Engineer: The target is a bacterial stage 0 sporulation protein A homolog, with this sequence: MAEILIVEDEPSINELIRRNLNLTGHHCTQAFDGLSALDLLEKGRYDLLVLDVMLPGLDGYKVFERVQGTPTIFLTAKSELTDKLKGLAMGADDYLTKPFQMLELAARVEAVLRRTKKAETEFTLGDMKCDFDRHQVFLKGAVIECTPKEYELLEVLIRNRNIALSRDKLLDMVWGYDFDGGTRTVDVHIQRLRHKLHLENHIKTVYKLGYRLEA

The starting minibinder is: SPFPLKDLTIQEAFRILNAYYDFYVETGVDPELVEIFEEYIERAQKAKTDEEARALFQEILERVQ

Co-folded model of the target and the binder:
Amino acid sequence: MAEILIVEDEPSINELIRRNLNLTGHHCTQAFDGLSALDLLEKGRYDLLVLDVMLPGLDGYKVFERVQGTPTIFLTAKSELTDKLKGLAMGADDYLTKPFQMLELAARVEAVLRRTKKAETEFTLGDMKCDFDRHQVFLKGAVIECTPKEYELLEVLIRNRNIALSRDKLLDMVWGYDFDGGTRTVDVHIQRLRHKLHLENHIKTVYKLGYRLEA
Amino acid sequence: SPFPLKDLTIQEAFRILNAYYDFYVETGVDPELVEIFEEYIERAQKAKTDEEARALFQEILERVQ
């Protein structure tokens, strides 16, 4: 989950961006002009800025000049402006021209966040906590004993959260290519994780696609 | 967009495709999009490199445009 500031003066576009980035698990704060964006940037911390360069009043170039190393994706109406942004603002992480597909914006956001966001050392979901450094799992603060394969499967699901992974993919990722057991091994371990960690409502069976940890 | 999508990983492609698939399944707004996203998720499960995943993602961008 990332904190994203959206700066776009067109309310319908701004809201569509927010809804689409929420689908991939991000929280969005919305600014509809440059001055509001600067106020929010001074008062808050964001992992990513989605910034329209063509704003009424204080334009997006002026907003960008005041950004203190916040990763930024520019939205622009013209490809000539995009080339100028590359030449003038070497720190920008990506660019999109209007009109753009929300699916493409979602992809560029994920790529920028991967390059710029700190690595996770732990993960929390409900009463469960996973400590990646210690390979320990907690439920309501108490250490839960997991077998090595149960821990490895849980970590794979956490690192690929909100992604449906097939039984064959999970078998390969956790047990390896040369494991001669069947995919029922995955089913048994999923049921153990659901029970041990109270994840019945979070580890979903996704019809035709496999298993997914929903966070 | 004048800038090619060059940095997408298999994991990122999966995350986005699953998020949109779930949205279309839950809302029921477009059954054809459900089938399209299901197809691309299944194909992405077989991808072995980030380049393969990026090519699939570029393909779905054009298909749902």

How does it sit?

Analyst: Every structure and binding effect here is computed rather than measured. The binder has three helices. Its opening loop lies along target A107, R108 and R114, and helix 1 runs past target E110, I163 and L23. Helix 2 reaches target L165 and K208, while helix 3 covers target L103. This design is our first reference, and any variant that scores above the reference replaces it.

Engineer: What does E12V do?

Analyst: Computed binding goes down. Binder E12, in helix 1, forms a salt bridge with target R114. Valine still packs against target E110 and R114 and adds A111, but it has no charge to pair with the arginine, which probably explains the drop.

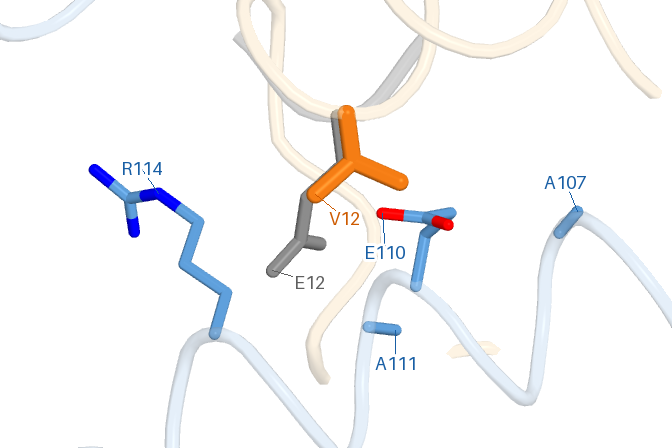
E12V beside target E110, A111 and R114, with the old side chain gray, the new one orange and target residues blue. Only one of the repeated predictions is pictured each time, with dashes for its possible hydrogen bonds; only those that persist from model to model count as bonds in the text.

Engineer: And I16V?

Analyst: It scores above the start and becomes the reference. Valine keeps this helix 1 position against target A106 and A107 but gives up E110. A smaller hydrophobic group may sit more comfortably on those alanines, though the contacts, which only thin out, don't explain the gain.

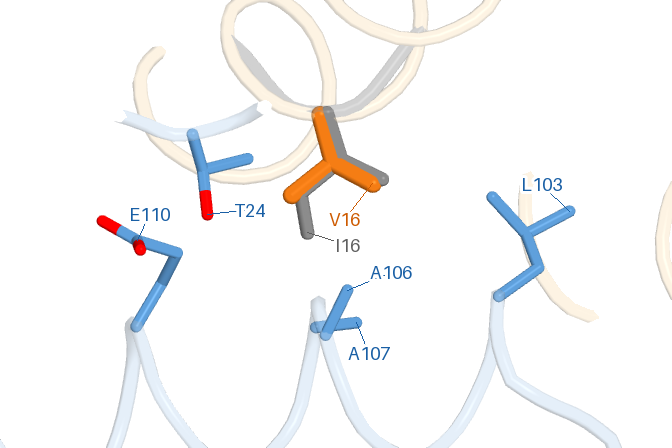
I16V near target A106, A107 and E110.

Engineer: What about L5S+E38K?

Analyst: The pair is expected to hurt. In the opening loop, serine loses the leucine's packing on target R108. In helix 2, E38 has no steady contact in this reference, and lysine brings a positive charge close to target K208. Either lost packing or repulsion could be responsible.

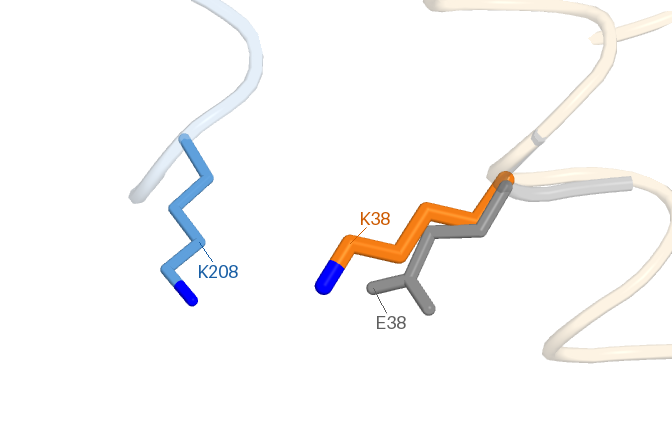
E38K beside target K208.

Engineer: How does L8P fare?

Analyst: Computed binding falls sharply. Binder L8, in the opening loop, rests on target A107, and with proline there is no reliable pose to inspect. Proline restricts the backbone and lacks an amide hydrogen, so it may distort the loop.

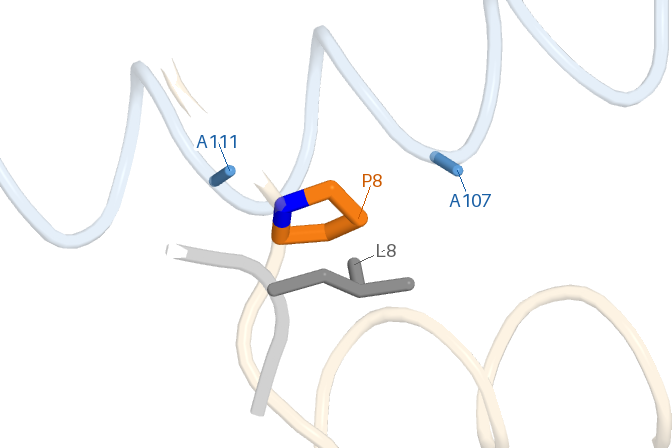
L8P laid onto the reference pose, near target A107 and A111.

Engineer: Y20T+E38Y?

Analyst: That scores far below the reference. Binder Y20, in helix 1, hydrogen-bonds to target N20 and the M102 backbone, and packs against N20, L23, L103 and A106. Threonine retains only L103, while the new binder Y38 just grazes target K208 and L209. Losing the ring at 20 is the likelier cause, but it isn't isolated.

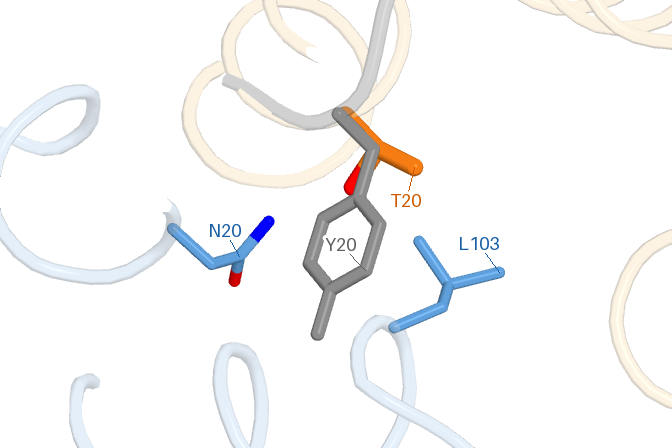
Y20T with target N20 and L103.

Engineer: What happens with F3G+L8Y?

Analyst: It is predicted to be very damaging. Binder F3 packs on target Y95 and makes a backbone hydrogen bond to R108; glycine keeps neither. Tyrosine at 8 only brushes target A107 and A111. Both mutations plausibly loosen the opening loop, and binder R15 also loses its salt bridge to target E110.

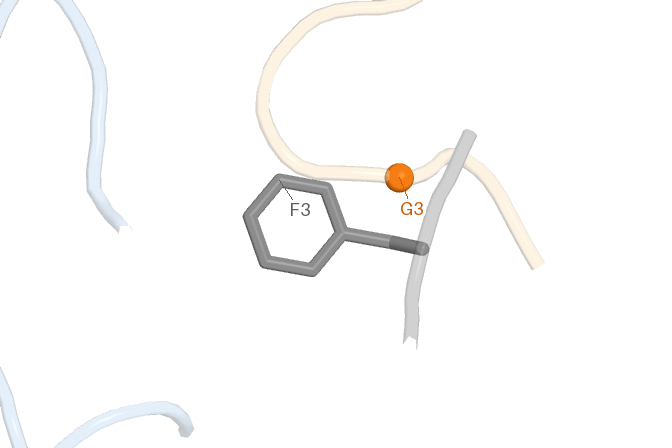
F3G, with no target residue close enough to be drawn.

Engineer: And D22Y?

Analyst: It is predicted to be tolerated, with no real gain, so the reference stays. Binder D22, in helix 1, has no steady partner in this reference. Tyrosine packs on target A164 and L209, showing that added contact need not improve the prediction.

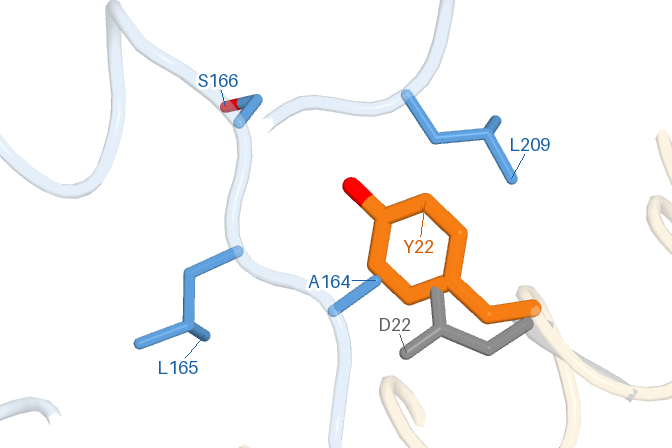
D22Y near target A164 and L209.

Engineer: What of P4F+F57I?

Analyst: Computed binding drops steeply, and no dependable pose emerges. In the reference, loop residue P4 only skims target R108, while F57 in helix 3 packs on target L103 and A107. Losing the proline's rigidity or the ring's hydrophobic coverage could matter, but I can't separate them.

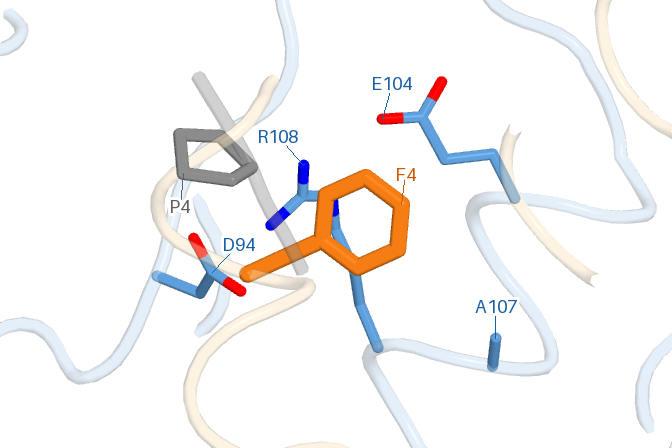
P4F laid onto the reference pose, near target E104, A107 and R108.

Engineer: E38R on its own?

Analyst: It scores level with the reference and isn't kept. Arginine lightly touches target Y207 and L209, where glutamate had no steady contact. Positive charge at binder position 38 therefore seems acceptable in itself, which cautions against blaming lysine alone in L5S+E38K.

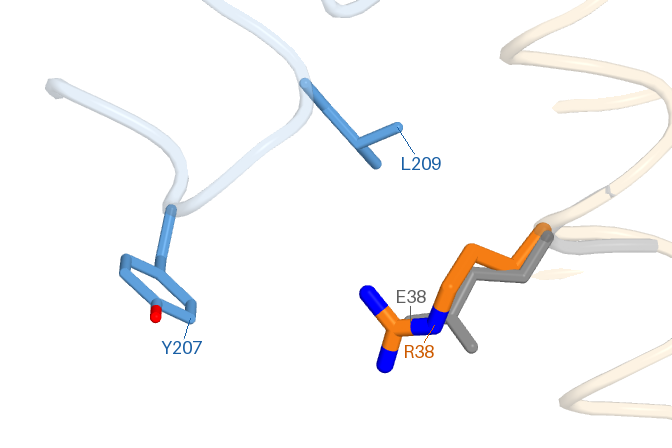
E38R beside target Y207 and L209.

Engineer: How about P2A+E12K?

Analyst: The pair is expected to hurt badly. Alanine at the binder's tip packs on target Y95, where proline only grazed K84 and T97. Lysine at 12 trades the salt bridge with target R114 for one with E110, while still lying against R114. As with E12V, losing the acid may be costly, although P2A could contribute.

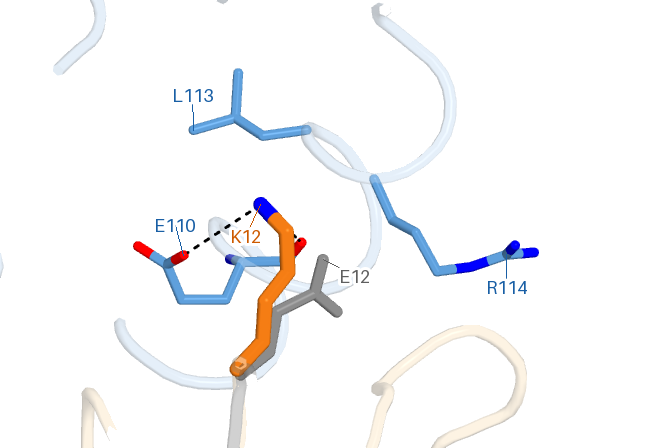
E12K among target E110, L113 and R114.

Engineer: S1I+Y20G?

Analyst: Computed binding goes down a long way. Isoleucine at the binder's N-terminus loses serine's hydrogen bond to target R108. Glycine at 20 gives up all the tyrosine's contacts and may also destabilize helix 1. Both variants lacking Y20 suggest it is an anchor, though each carries another mutation.

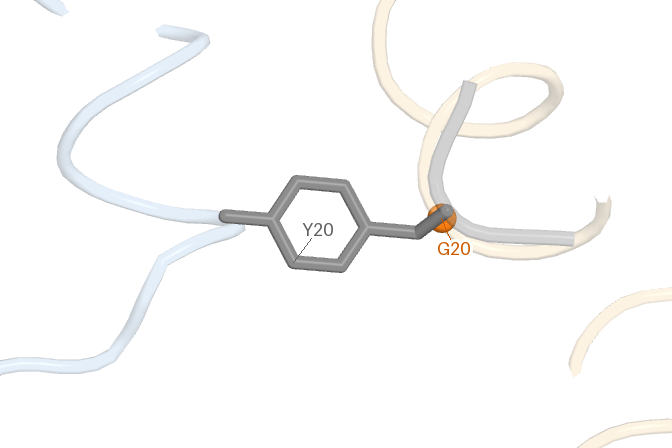
Y20G, with no target residue near enough to be drawn.

Engineer: And P4Y+Q45Y?

Analyst: It scores well below the reference. Binder Y4 packs on target R108, but the pose shifts and binder F3 loses its backbone hydrogen bond to that arginine. Position 45, in helix 2, has no steady contact before or after. An aromatic ring at 4 may unsettle the loop, which would also fit P4F+F57I.

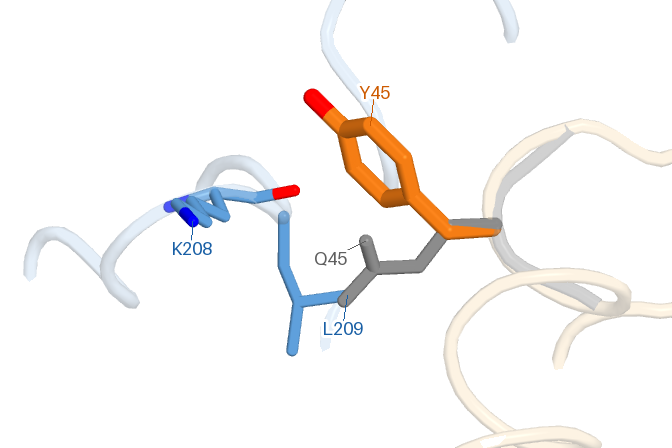
Q45Y near target K208 and L209.

Engineer: What does E42A+Q45N do?

Analyst: It is predicted to be advantageous and becomes the reference, carrying I16V along. Neither helix 2 residue had a steady contact. Now binder N45 hydrogen-bonds to the backbone of target A164 and S166, makes a further bond to S166, and packs on L165 and S166. Binder A42 just brushes target L209. The shorter amide seems well matched to this loop's backbone, though the credit belongs to the pair.

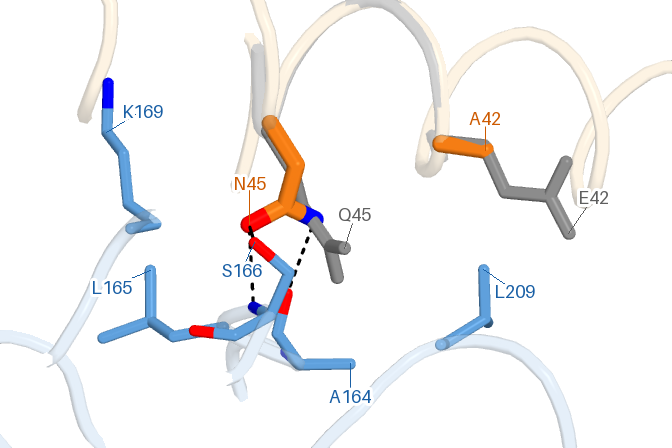
E42A+Q45N near target A164, L165, S166 and L209.

Engineer: And E12D+F14L?

Analyst: Computed binding goes up, making this the new reference. Aspartate keeps the salt bridge to target R114 and the packing on E110 and A111. Leucine, also in helix 1, stays on target I163 but leaves L165. Binder D7 gains packing on target R115, and binder R15 and V16 on E110, while N45 loses its extra bond to S166. Smaller side chains may let the helix settle better, but neither mutation is isolated.

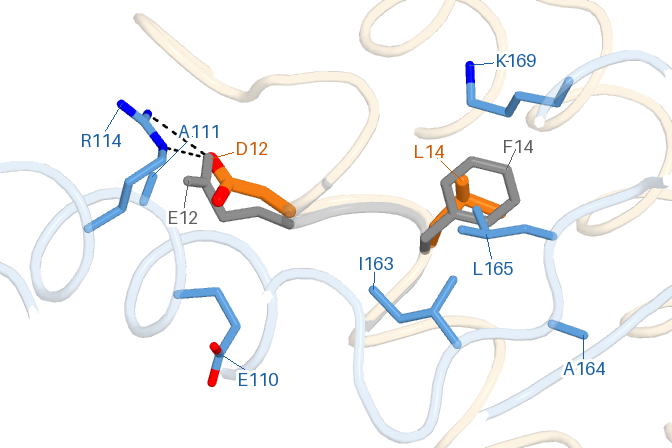
E12D+F14L with target E110, R114, I163 and L165.

Engineer: What about A47G+L61A?

Analyst: It is predicted to be severely damaging. Glycine, in the loop after helix 2, gains a backbone hydrogen bond to target K169. Binder L61, in helix 3, packs on target Q101, L103 and E104 and hydrogen-bonds to Q101 through its backbone; alanine keeps only L103. That lost coverage, or glycine's flexibility, may outweigh the new bond.

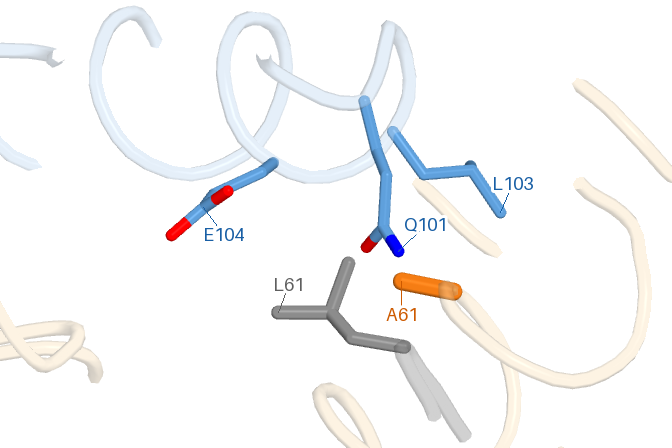
L61A beside target Q101, L103 and E104.

Engineer: E38D?

Analyst: It scores below the reference. Binder E38 now packs on target L209. Aspartate makes no steady contact, and binder Y21 and I41 lose L209 too. The charge is unchanged, so shorter reach is the probable cause, consistent with the long arginine being tolerated earlier.

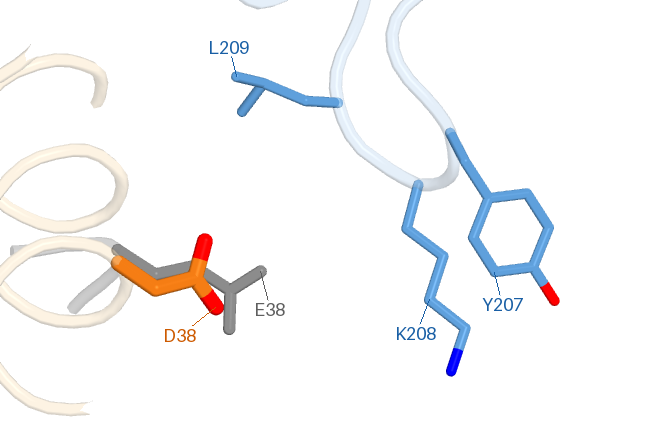
E38D near target Y207, K208 and L209.

Engineer: And F23H?

Analyst: Computed binding is essentially unchanged, so it isn't kept. Histidine in helix 1 packs on target L23 as phenylalanine does, suggesting that a more polar ring can serve here.

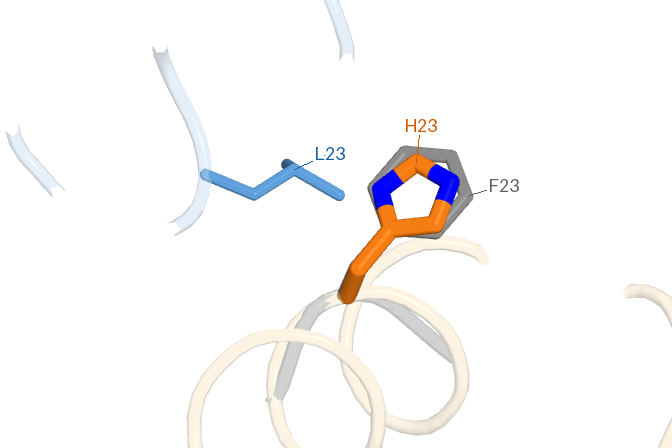
F23H against target L23.

Engineer: Which design is best overall?

Analyst: The one with E12D+F14L+I16V+E42A+Q45N, which scores far above the start and has a confidently predicted interface: SPFPLKDLTIQDALRVLNAYYDFYVETGVDPELVEIFEEYIARANKAKTDEEARALFQEILERVQ

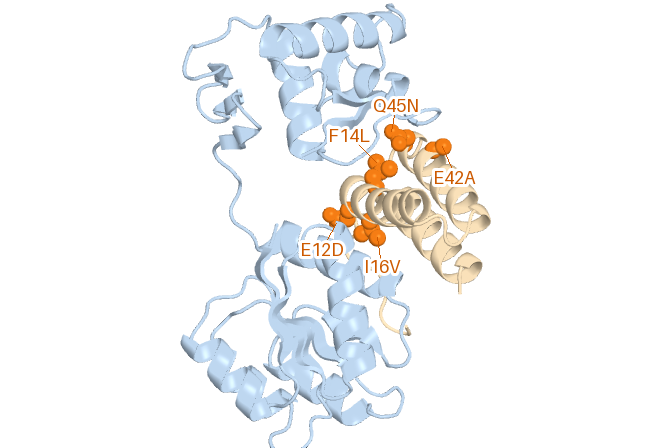
The final complex, target pale blue and binder pale orange, with side chains that differ from the start as orange spheres.

Engineer: So what does this target want from a binder?

Analyst: The predictions favor hydrophobic cover over target L103, A106 and A107, supplied by binder L8, a compact V16, Y20, F57 and L61, with Y20 also hydrogen-bonding to target N20. They favor complementary charges alongside: acids at binder 7 and 12 for target R115 and R114, and arginine at 15 for target E110. Binder F3 holds the opening loop on target Y95, L14 covers target I163, and N45 pairs with the backbone of target A164 and S166. Position 38 seems to need reach more than a particular charge, while 22 and 23 accept some change.

They disfavor proline at 8 and removing the acid at 12. On the weaker evidence of paired mutations, they also disfavor aromatic rings at 4 and shrinking the side chains at 3, 20, 57 or 61.